# Reading a nanobody's interface with a single-stranded DNA-binding protein

The target is a single-stranded DNA-binding protein from Tumebacillus: MNQTKVQVEGVLLSDPFPYNSFEEGQEIYLAKFCPNEPLKVLEGSHVQELFLHLGLKLPTGLTEGQRVSVVGALTERRMVTRSGKVSRSGVFQIIVEDLQPAKTE

The starting binder is a nanobody of 117 residues: QVQLQESGGGLVQPGGSLRLSCAASGSVSSDDTMGWYRQAPGKQREPVAISLSETRAIYAEPVKGRFTISRDNAQNKVYLQMNSLKPEDTAVYYCWLLDQDTLDFSWGQGTQVTVSS

Predicted complex (target, then binder):
């Protein structure tokens, strides 16, 4: 699985929330994130928002509207609904390695 | 769009019990995830209990063993049974819904739970 290291700043569009992960076999924590600039995810393809994979434990100190600087691995994940239905296309996420408050702008 | 209506909050003595209810209406699916967050004065809103799947729920550590989440998929309702309540459980409790098609969130307006002698 190819993973691309990225460093991006942006704003959280949600509080952290738990999600039932098939790949990890347990709950993970995600948040919606809007980079300051559209993020390249594939050749010729950019996204305005994507998920941050925050790990296996409930993070503290993160809230919707907070500006953050994120370092991590960009990858694609298939989503699974509450009833176990698997999405046909993936959504993009950054598997967070480091996350810090960002300065103004 | 989705509307969430909480009920069941109130004033209760330490050690007491309350049962919160939340009804979802509008563009709601049984595949949507529902649960409860809470916000105490001066603190960040935090997840309390989330019904992740038909067989799995997650609880915040301070409430494990005391709170139980349950879901009625046919009526799009979610419940939170809160037992052995403590003063630190005092907060506004919010019903929460994740739309599985759009991945957008919906919040209720909240119901106050106050645990005090």
């Amino acid at each position: 699985m190819n993973q691309t290291k990225v460093q991006v700043e942006g704003v959280l569009l949600s509080d952290p929330f738990p999600y039932n992960s098939f790949e990890e076999g347990q709950e993970i924590y995600l948040a919606k994130f809007c980079p300051n600039e559209p993020l390249k995810v594939l050749e010729g393809s950019h996204v305005q928002e994507l998920f941050l994979h925050l790990g296996l434990k409930l993070p503290t100190g993160l809230t919707e509207g907070q500006r953050v600087s994120v370092v991590g691995a960009l990858t694609e994940r298939r989503m699974v609904t509450r009833s176990g239905k698997v999405s046909r296309s993936g959504v993009f996420q950054i598997i967070v390695e480091d996350l810090q408050p960002a300065k103004t702008e | 769009q989705v509307q969430l209506q909480e009920s069941g909050g109130g004033l209760v003595q330490p050690g007491g019990s309350l049962r919160l209810s939340c009804a979802a209406s509008g563009s709601v699916s049984s595949d949507d995830t529902m649960g409860w967050y809470r916000q105490a004065p001066g603190k960040q809103r935090e997840p309390v209990a989330i019904s992740l799947s038909e067989t799995r729920a997650i609880y915040a550590e301070p409430v494990k063993g005391r709170f139980t989440i349950s879901r009625d998929n046919a009526q799009n309702k979610v419940y939170l049974q809160m037992n052995s309540l403590k003063p630190e459980d005092t907060a506004v409790y919010y019903c929460w819904l994740l739309d599985q098609d759009t991945l957008d969130f919906s919040w209720g307006q909240g119901t106050q739970v106050t645990v005090s002698s």

Both chains are numbered sequentially, with no antibody numbering scheme. Every structure and every effect on binding here is computed, and none is measured.

The starting binder lays I50, L52 and I58 of CDR2 against target P18, and W96, L98 and F105 of CDR3 against target F17. Binder L103 meets target F51 and M79, while CDR1 and CDR2 reach the target's T81–S83 loop. Salt bridges join binder R45, E54, R56 and D104 to target D15, R82, E27 and K32, respectively.

Each candidate changes the binder of the best design so far and is compared with that design.

## The CDR loops across the target's strands

Problem: What does T33Y+L52V+E54D, in CDR1 and CDR2, do to the interaction?

Solution: Nothing notable is predicted, and the starting design stays. Binder T33 only grazes target R82, whereas Y33 lies against target P18 and Y19 and hydrogen-bonds to the N20 backbone. The smaller V52 gives up target Y19, the shorter D54 loses the salt bridge to target R82, and binder D31 leaves target T81. Gains and losses may cancel.

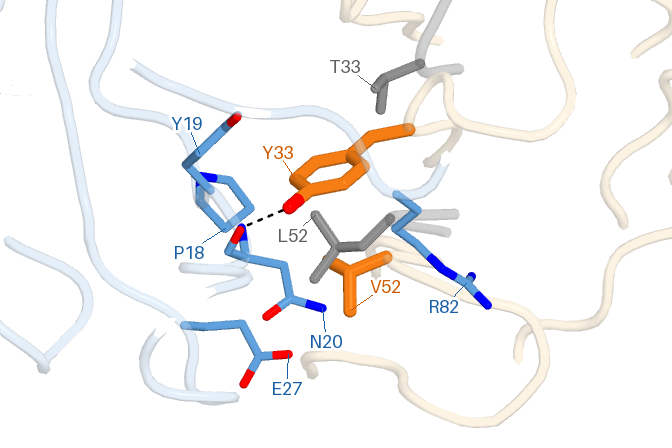
L52V and T33Y near target P18, Y19, N20, E27 and R82, with old side chains gray, new ones orange and target residues blue. Throughout, dashed lines are the polar contacts of just the one model drawn; some don't hold up in repeat predictions, and the text doesn't count them.

Problem: Is I50M+S53T+L103P, in CDR2 and CDR3, affinity-enhancing, affinity-reducing or neutral?

Solution: It is predicted to be affinity-reducing and is dropped. The candidate cannot be placed reliably, so its contacts are unknown. The original residues touch target P18 (I50), R82 (S53), and K32, F51 and M79 (L103). Proline constrains the backbone and lacks an amide hydrogen, which might disturb CDR3, but no substitution is isolated.

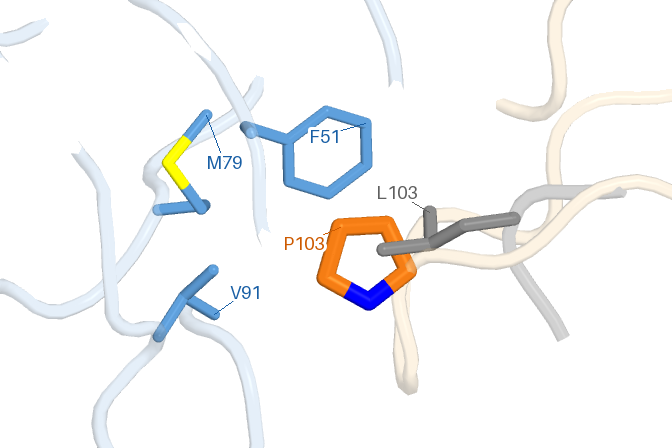
L103P with target F51, M79 and V91.

## CDR3 and its neighbours

Problem: Would you expect L103W to destabilise the complex?

Solution: No, a large stabilisation is predicted, and this becomes the best design so far. Tryptophan keeps leucine's contacts with target F51 and M79 and adds Y19 and V80, while binder F105 gains target D15. The backbone hydrogen bond to target K32 disappears. The broad indole probably covers this hydrophobic patch more fully than leucine can.

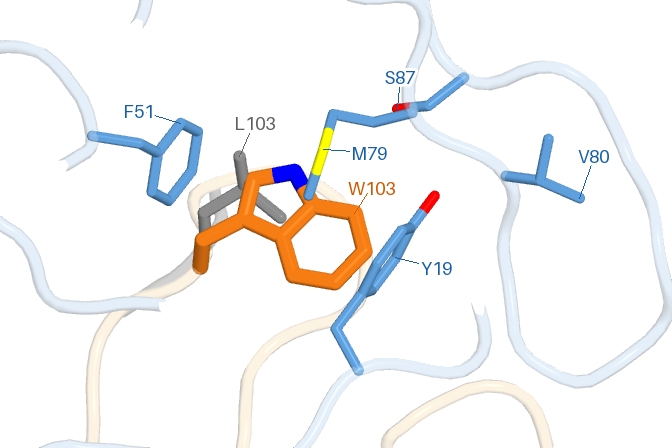
L103W among target Y19, F51, M79, V80 and S87.

Problem: What does F105Q do to the interaction?

Solution: It tightens the modelled interaction and is carried forward with W103. Phenylalanine touches target S14, D15 and F17, while glutamine keeps only S14. Elsewhere, binder W107 reaches target D15 and binder D31 bonds to the target R82 backbone, although binder D104 nears the like charge of target E49. A polar side chain may suit this polar edge, but the contacts explain the gain only partly.

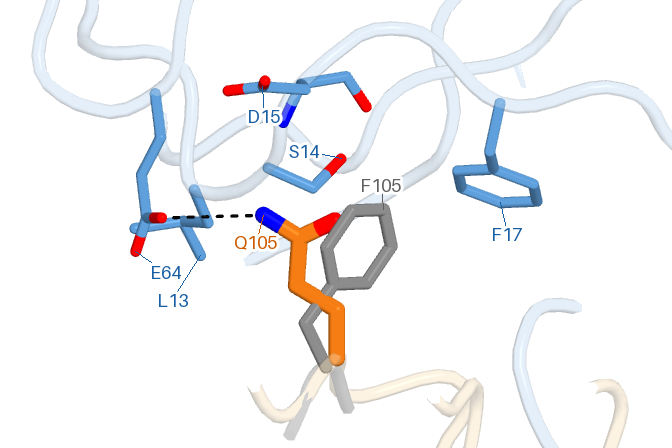
F105Q beside target L13, S14, D15, F17 and E64.

Problem: How would you classify the effect of Q100D on affinity?

Solution: It is predicted to be neutral and is not kept. Glutamine brushes target T81 and aspartate sits more firmly against it, but binder D31 loses its hydrogen bond to the target R82 backbone. The exchange appears even.

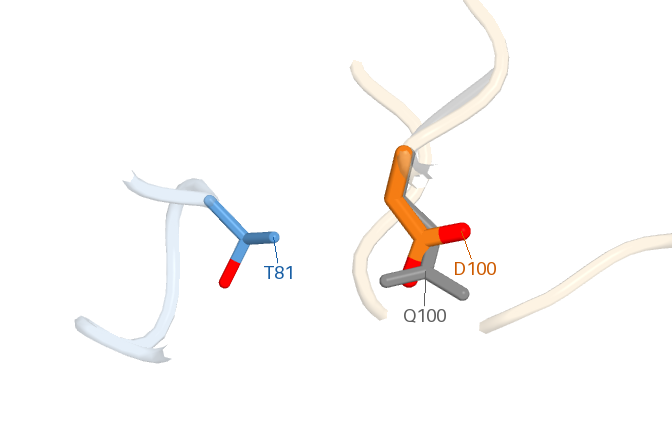
Q100D next to target T81.

## Around target P18 and the T81–S83 loop

Problem: Would you expect L52Y, in CDR2, to destabilise the complex?

Solution: Yes, the complex is predicted to be less stable, so leucine stays. L52 contacts target P18 and E27, and its backbone bonds to target R82. Tyrosine instead rests on target Y19 and hydrogen-bonds to the P18 and Y19 backbone, and binder P47 gains target P18. Losing the R82 bond and the salt bridge from binder R56 to target E27 may outweigh these additions.

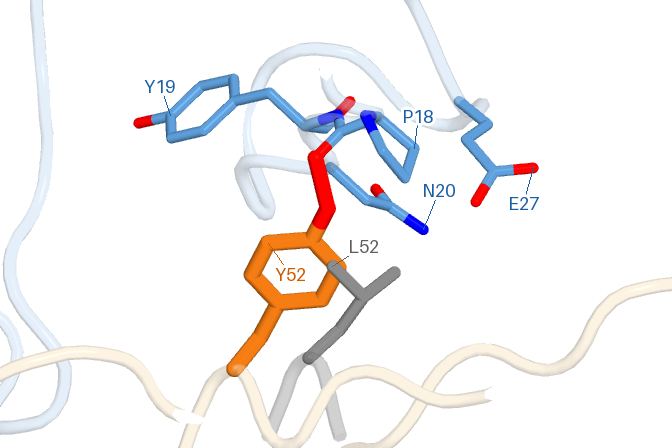
L52Y with target P18, Y19, N20 and E27.

Problem: What does S51V+L98G+Q100R, in CDR2 and CDR3, do to the interaction?

Solution: It greatly loosens the modelled interaction and is discarded. Glycine removes the side chain that covers target F17, V51 loses serine's faint contact with target R82, and R100 only skims target T81. Binder D31 loses contacts with target R82 and S83, and binder W103 leaves target V80. Uncovering F17 and bringing positive charge toward an arginine-bearing loop are both plausible costs.

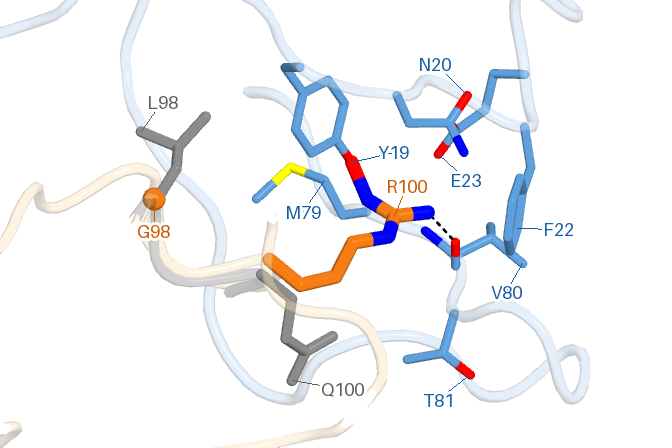
Q100R and L98G with target Y19, N20, F22, E23, M79, V80 and T81, the old binder laid onto the new pose.

Problem: Is L52W affinity-enhancing, affinity-reducing or neutral?

Solution: The prediction is neutral, and leucine again stays. Tryptophan trades target P18 and E27 for Y19 and N20 but preserves the backbone bond to target R82. In the framework, binder Q44 shifts from target G61 to P59 and T60, and binder P47 gains target P18. Since this larger ring is tolerated, bulk alone is unlikely to explain the tyrosine result.

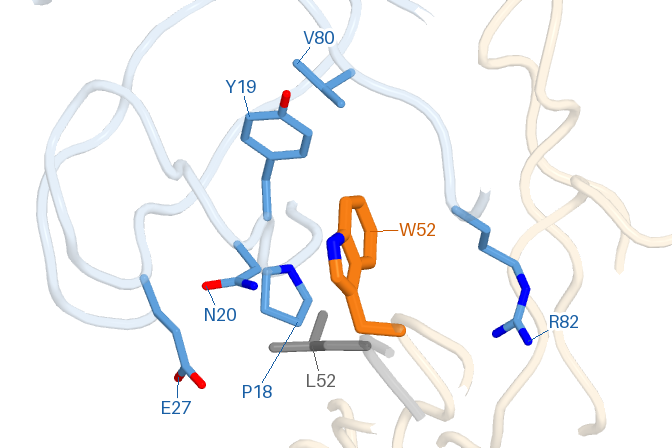
L52W with target P18, Y19, N20, E27, V80 and R82.

Problem: Would you expect D31Y+L52V+Q100D, spanning all three CDRs, to destabilise the complex?

Solution: No, it is predicted to stabilise the complex and becomes the best design so far. Y31 gives up aspartate's hydrogen bonds to the target loop and leans on R82 and S83. D100, replacing a glutamine that hardly reaches the loop, takes over, bonding to target T81 and S83 and the R82 and S83 backbone. V52 retains target P18 and the R82 bond but leaves E27.

Binder T33 gains a bond to target R82, I58 reaches target Y29, and W103 exchanges target V80 for F17, while binder Q44 loses backbone bonds to target G61 and L62. Since Q100D alone is neutral, the aspartate may need D31 to vacate the loop, though no substitution can claim the gain.

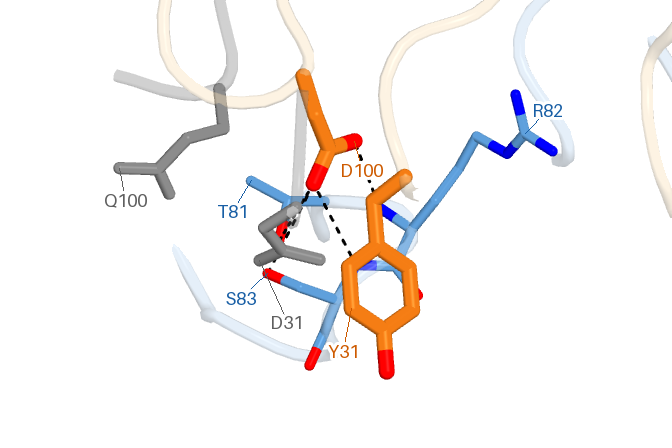
D31Y and Q100D at target T81, R82 and S83.

Problem: What does I58N+D100F+T102V, in CDR2 and CDR3, do to the interaction?

Solution: It is predicted to loosen the interaction sharply and is set aside, with no trustworthy binding arrangement to inspect. Phenylalanine cannot reproduce D100's side-chain hydrogen bonds, and polar asparagine may fit target P18 and Y29 less well than isoleucine. T102 bonds to target K32 through its backbone, so valine's effect is unclear.

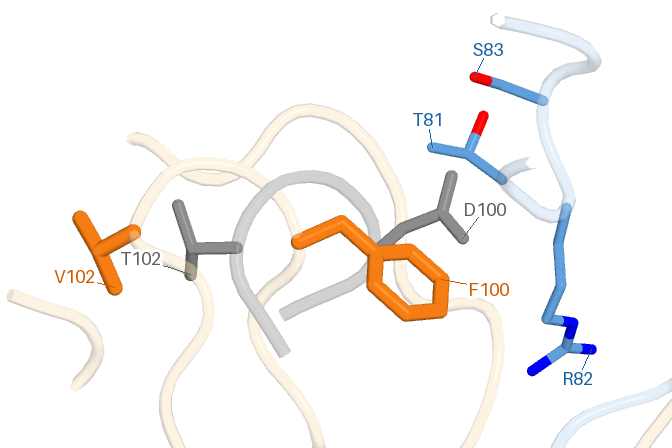
D100F and T102V with target T81, R82 and S83, the variant laid onto the earlier design's pose.

## The hydrophobic surface and its charged rim

Problem: How would you classify the effect of I50L, in CDR2, on affinity?

Solution: It is computed to be neutral, so isoleucine remains. Both residues rest against target P18, suggesting that either branching pattern can cover the proline ring.

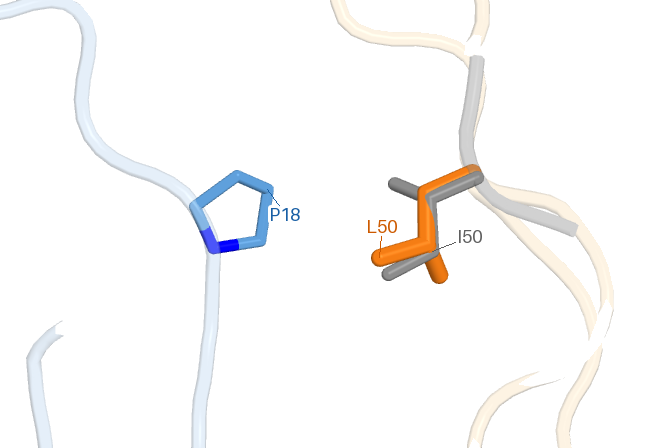
I50L against target P18.

Problem: Would you expect R56F+I58Y+L98A, in CDR2 and CDR3, to destabilise the complex?

Solution: Yes, a strong destabilisation is predicted, and the candidate is dropped. F56 touches target N20 and E27 but cannot form arginine's salt bridge. Y58 retains target P18 and Y29, while A98 falls short of target F17. Binder T33, Y37 and V52 lose contacts with target R82, D15 and P18, respectively, and binder D104 approaches target E49. The missing salt bridge and reduced hydrophobic cover may both matter.

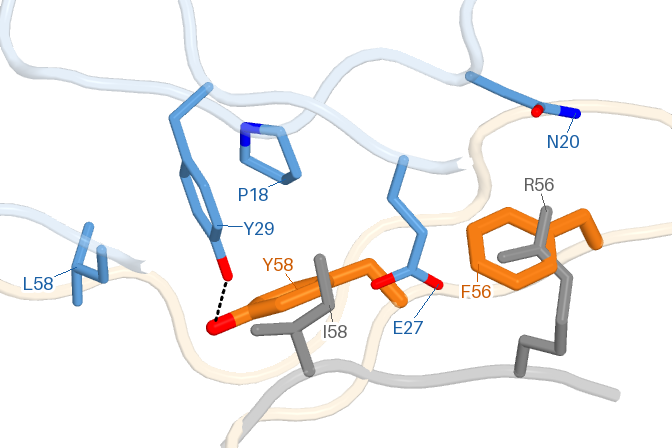
I58Y and R56F with target P18, N20, E27, Y29 and L58.

Problem: What does S53K+Y59R+D101L, in CDR2 and CDR3, do to the interaction?

Solution: It loosens the modelled interaction substantially and is not kept. K53 and R59 lose their predecessors' light contacts with target R82 and L58. L101 touches target T81 but forfeits aspartate's salt bridge to target K85. Binder I58 leaves target Y29, and bonds from binder D100 to target T81 and binder Q105 to target D15 vanish. A more positive binder probably suits the basic target loop poorly.

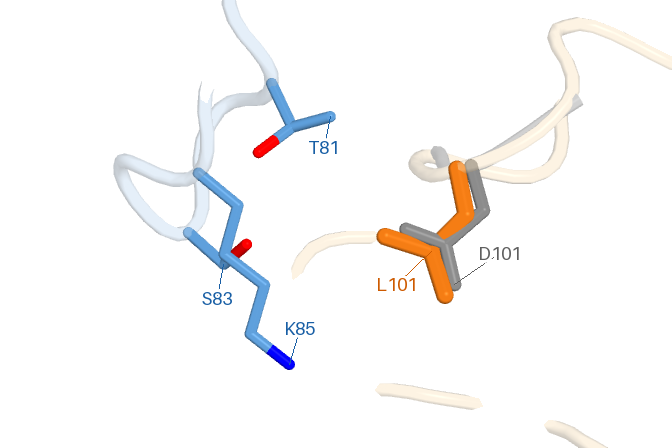
D101L near target T81, S83 and K85.

Problem: Is W103M, in CDR3, affinity-enhancing, affinity-reducing or neutral?

Solution: It is predicted to be affinity-reducing, so tryptophan stays. Methionine keeps target F17, F51 and M79 and adds Y19, but loses target T81 and the backbone bond to target K32, which W103 makes in this design. As with leucine, a slimmer side chain seems to fill the patch less well than the rigid indole.

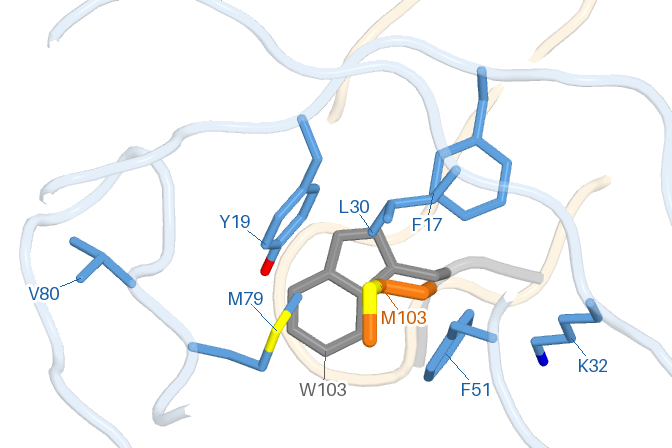
W103M among target F17, Y19, L30, K32, F51, M79 and V80.

Problem: Would you expect I50F+I58M+L98W, in CDR2 and CDR3, to destabilise the complex?

Solution: Yes, the modelled complex is far less stable, and the candidate is discarded. F50 keeps target P18, M58 adds target E27 to P18 and Y29, and W98 extends from target F17 to K32 and F51. Binder Q44 and W103 gain target T63 and V91, yet binder D100 loses its bonds to target T81 and S83. The added bulk may displace CDR3 from that loop.

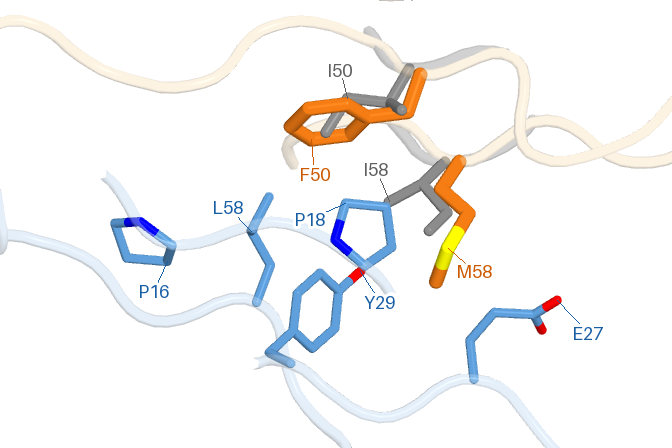
I58M and I50F with target P16, P18, E27, Y29 and L58.

Problem: What does S53L+Y59H+L98M, in CDR2 and CDR3, do to the interaction?

Solution: A large loosening is predicted, so the best design so far stands. L53 grazes target R82 as serine does, H59 loses a faint contact with target L58, and M98 keeps target F17. Binder V52 now touches target R82 without its backbone bond, and binder D100 loses its bond to target T81. These modest changes do not fully explain so large a drop.

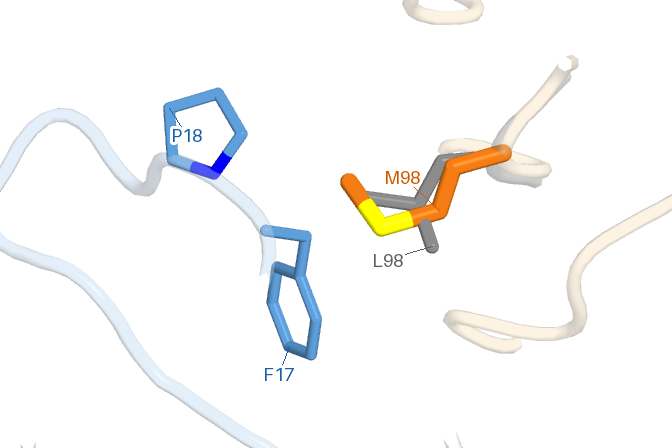
L98M beside target F17 and P18.

## The whole interface

The best design overall carries D31Y+L52V+Q100D+L103W+F105Q. Its interface is confidently modelled, and it is predicted to bind far better than the start.

Its sequence is: QVQLQESGGGLVQPGGSLRLSCAASGSVSSYDTMGWYRQAPGKQREPVAISVSETRAIYAEPVKGRFTISRDNAQNKVYLQMNSLKPEDTAVYYCWLLDDDTWDQSWGQGTQVTVSS

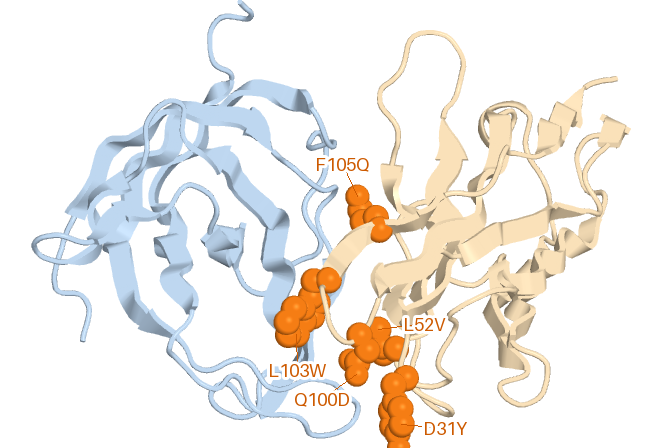
The final complex, target pale blue and binder pale orange, with side chains that differ from the start as orange spheres.

The predictions favor a hydrophobic centre, above all tryptophan at binder 103 against target F17, F51 and M79, where leucine and methionine do less well. Binder W96 and L98 also cover target F17. Every candidate replacing L98 fares much worse, though each carries other substitutions. Over target P18, binder 50 accepts isoleucine or leucine, alongside V52 and I58.

Around that centre, they favor polar partners: binder Q105 beside target S14 and D15, and binder D100, in the company of Y31 and V52, bonding to the target's T81–S83 loop. Salt bridges from binder R45, R56, D101 and D104 to target D15, E27, K85 and K32 complete the rim.

The predictions argue against tyrosine at binder 52 and, less directly, against adding positive charge near the target loop, enlarging several central residues together, or disturbing D100's hydrogen bonds.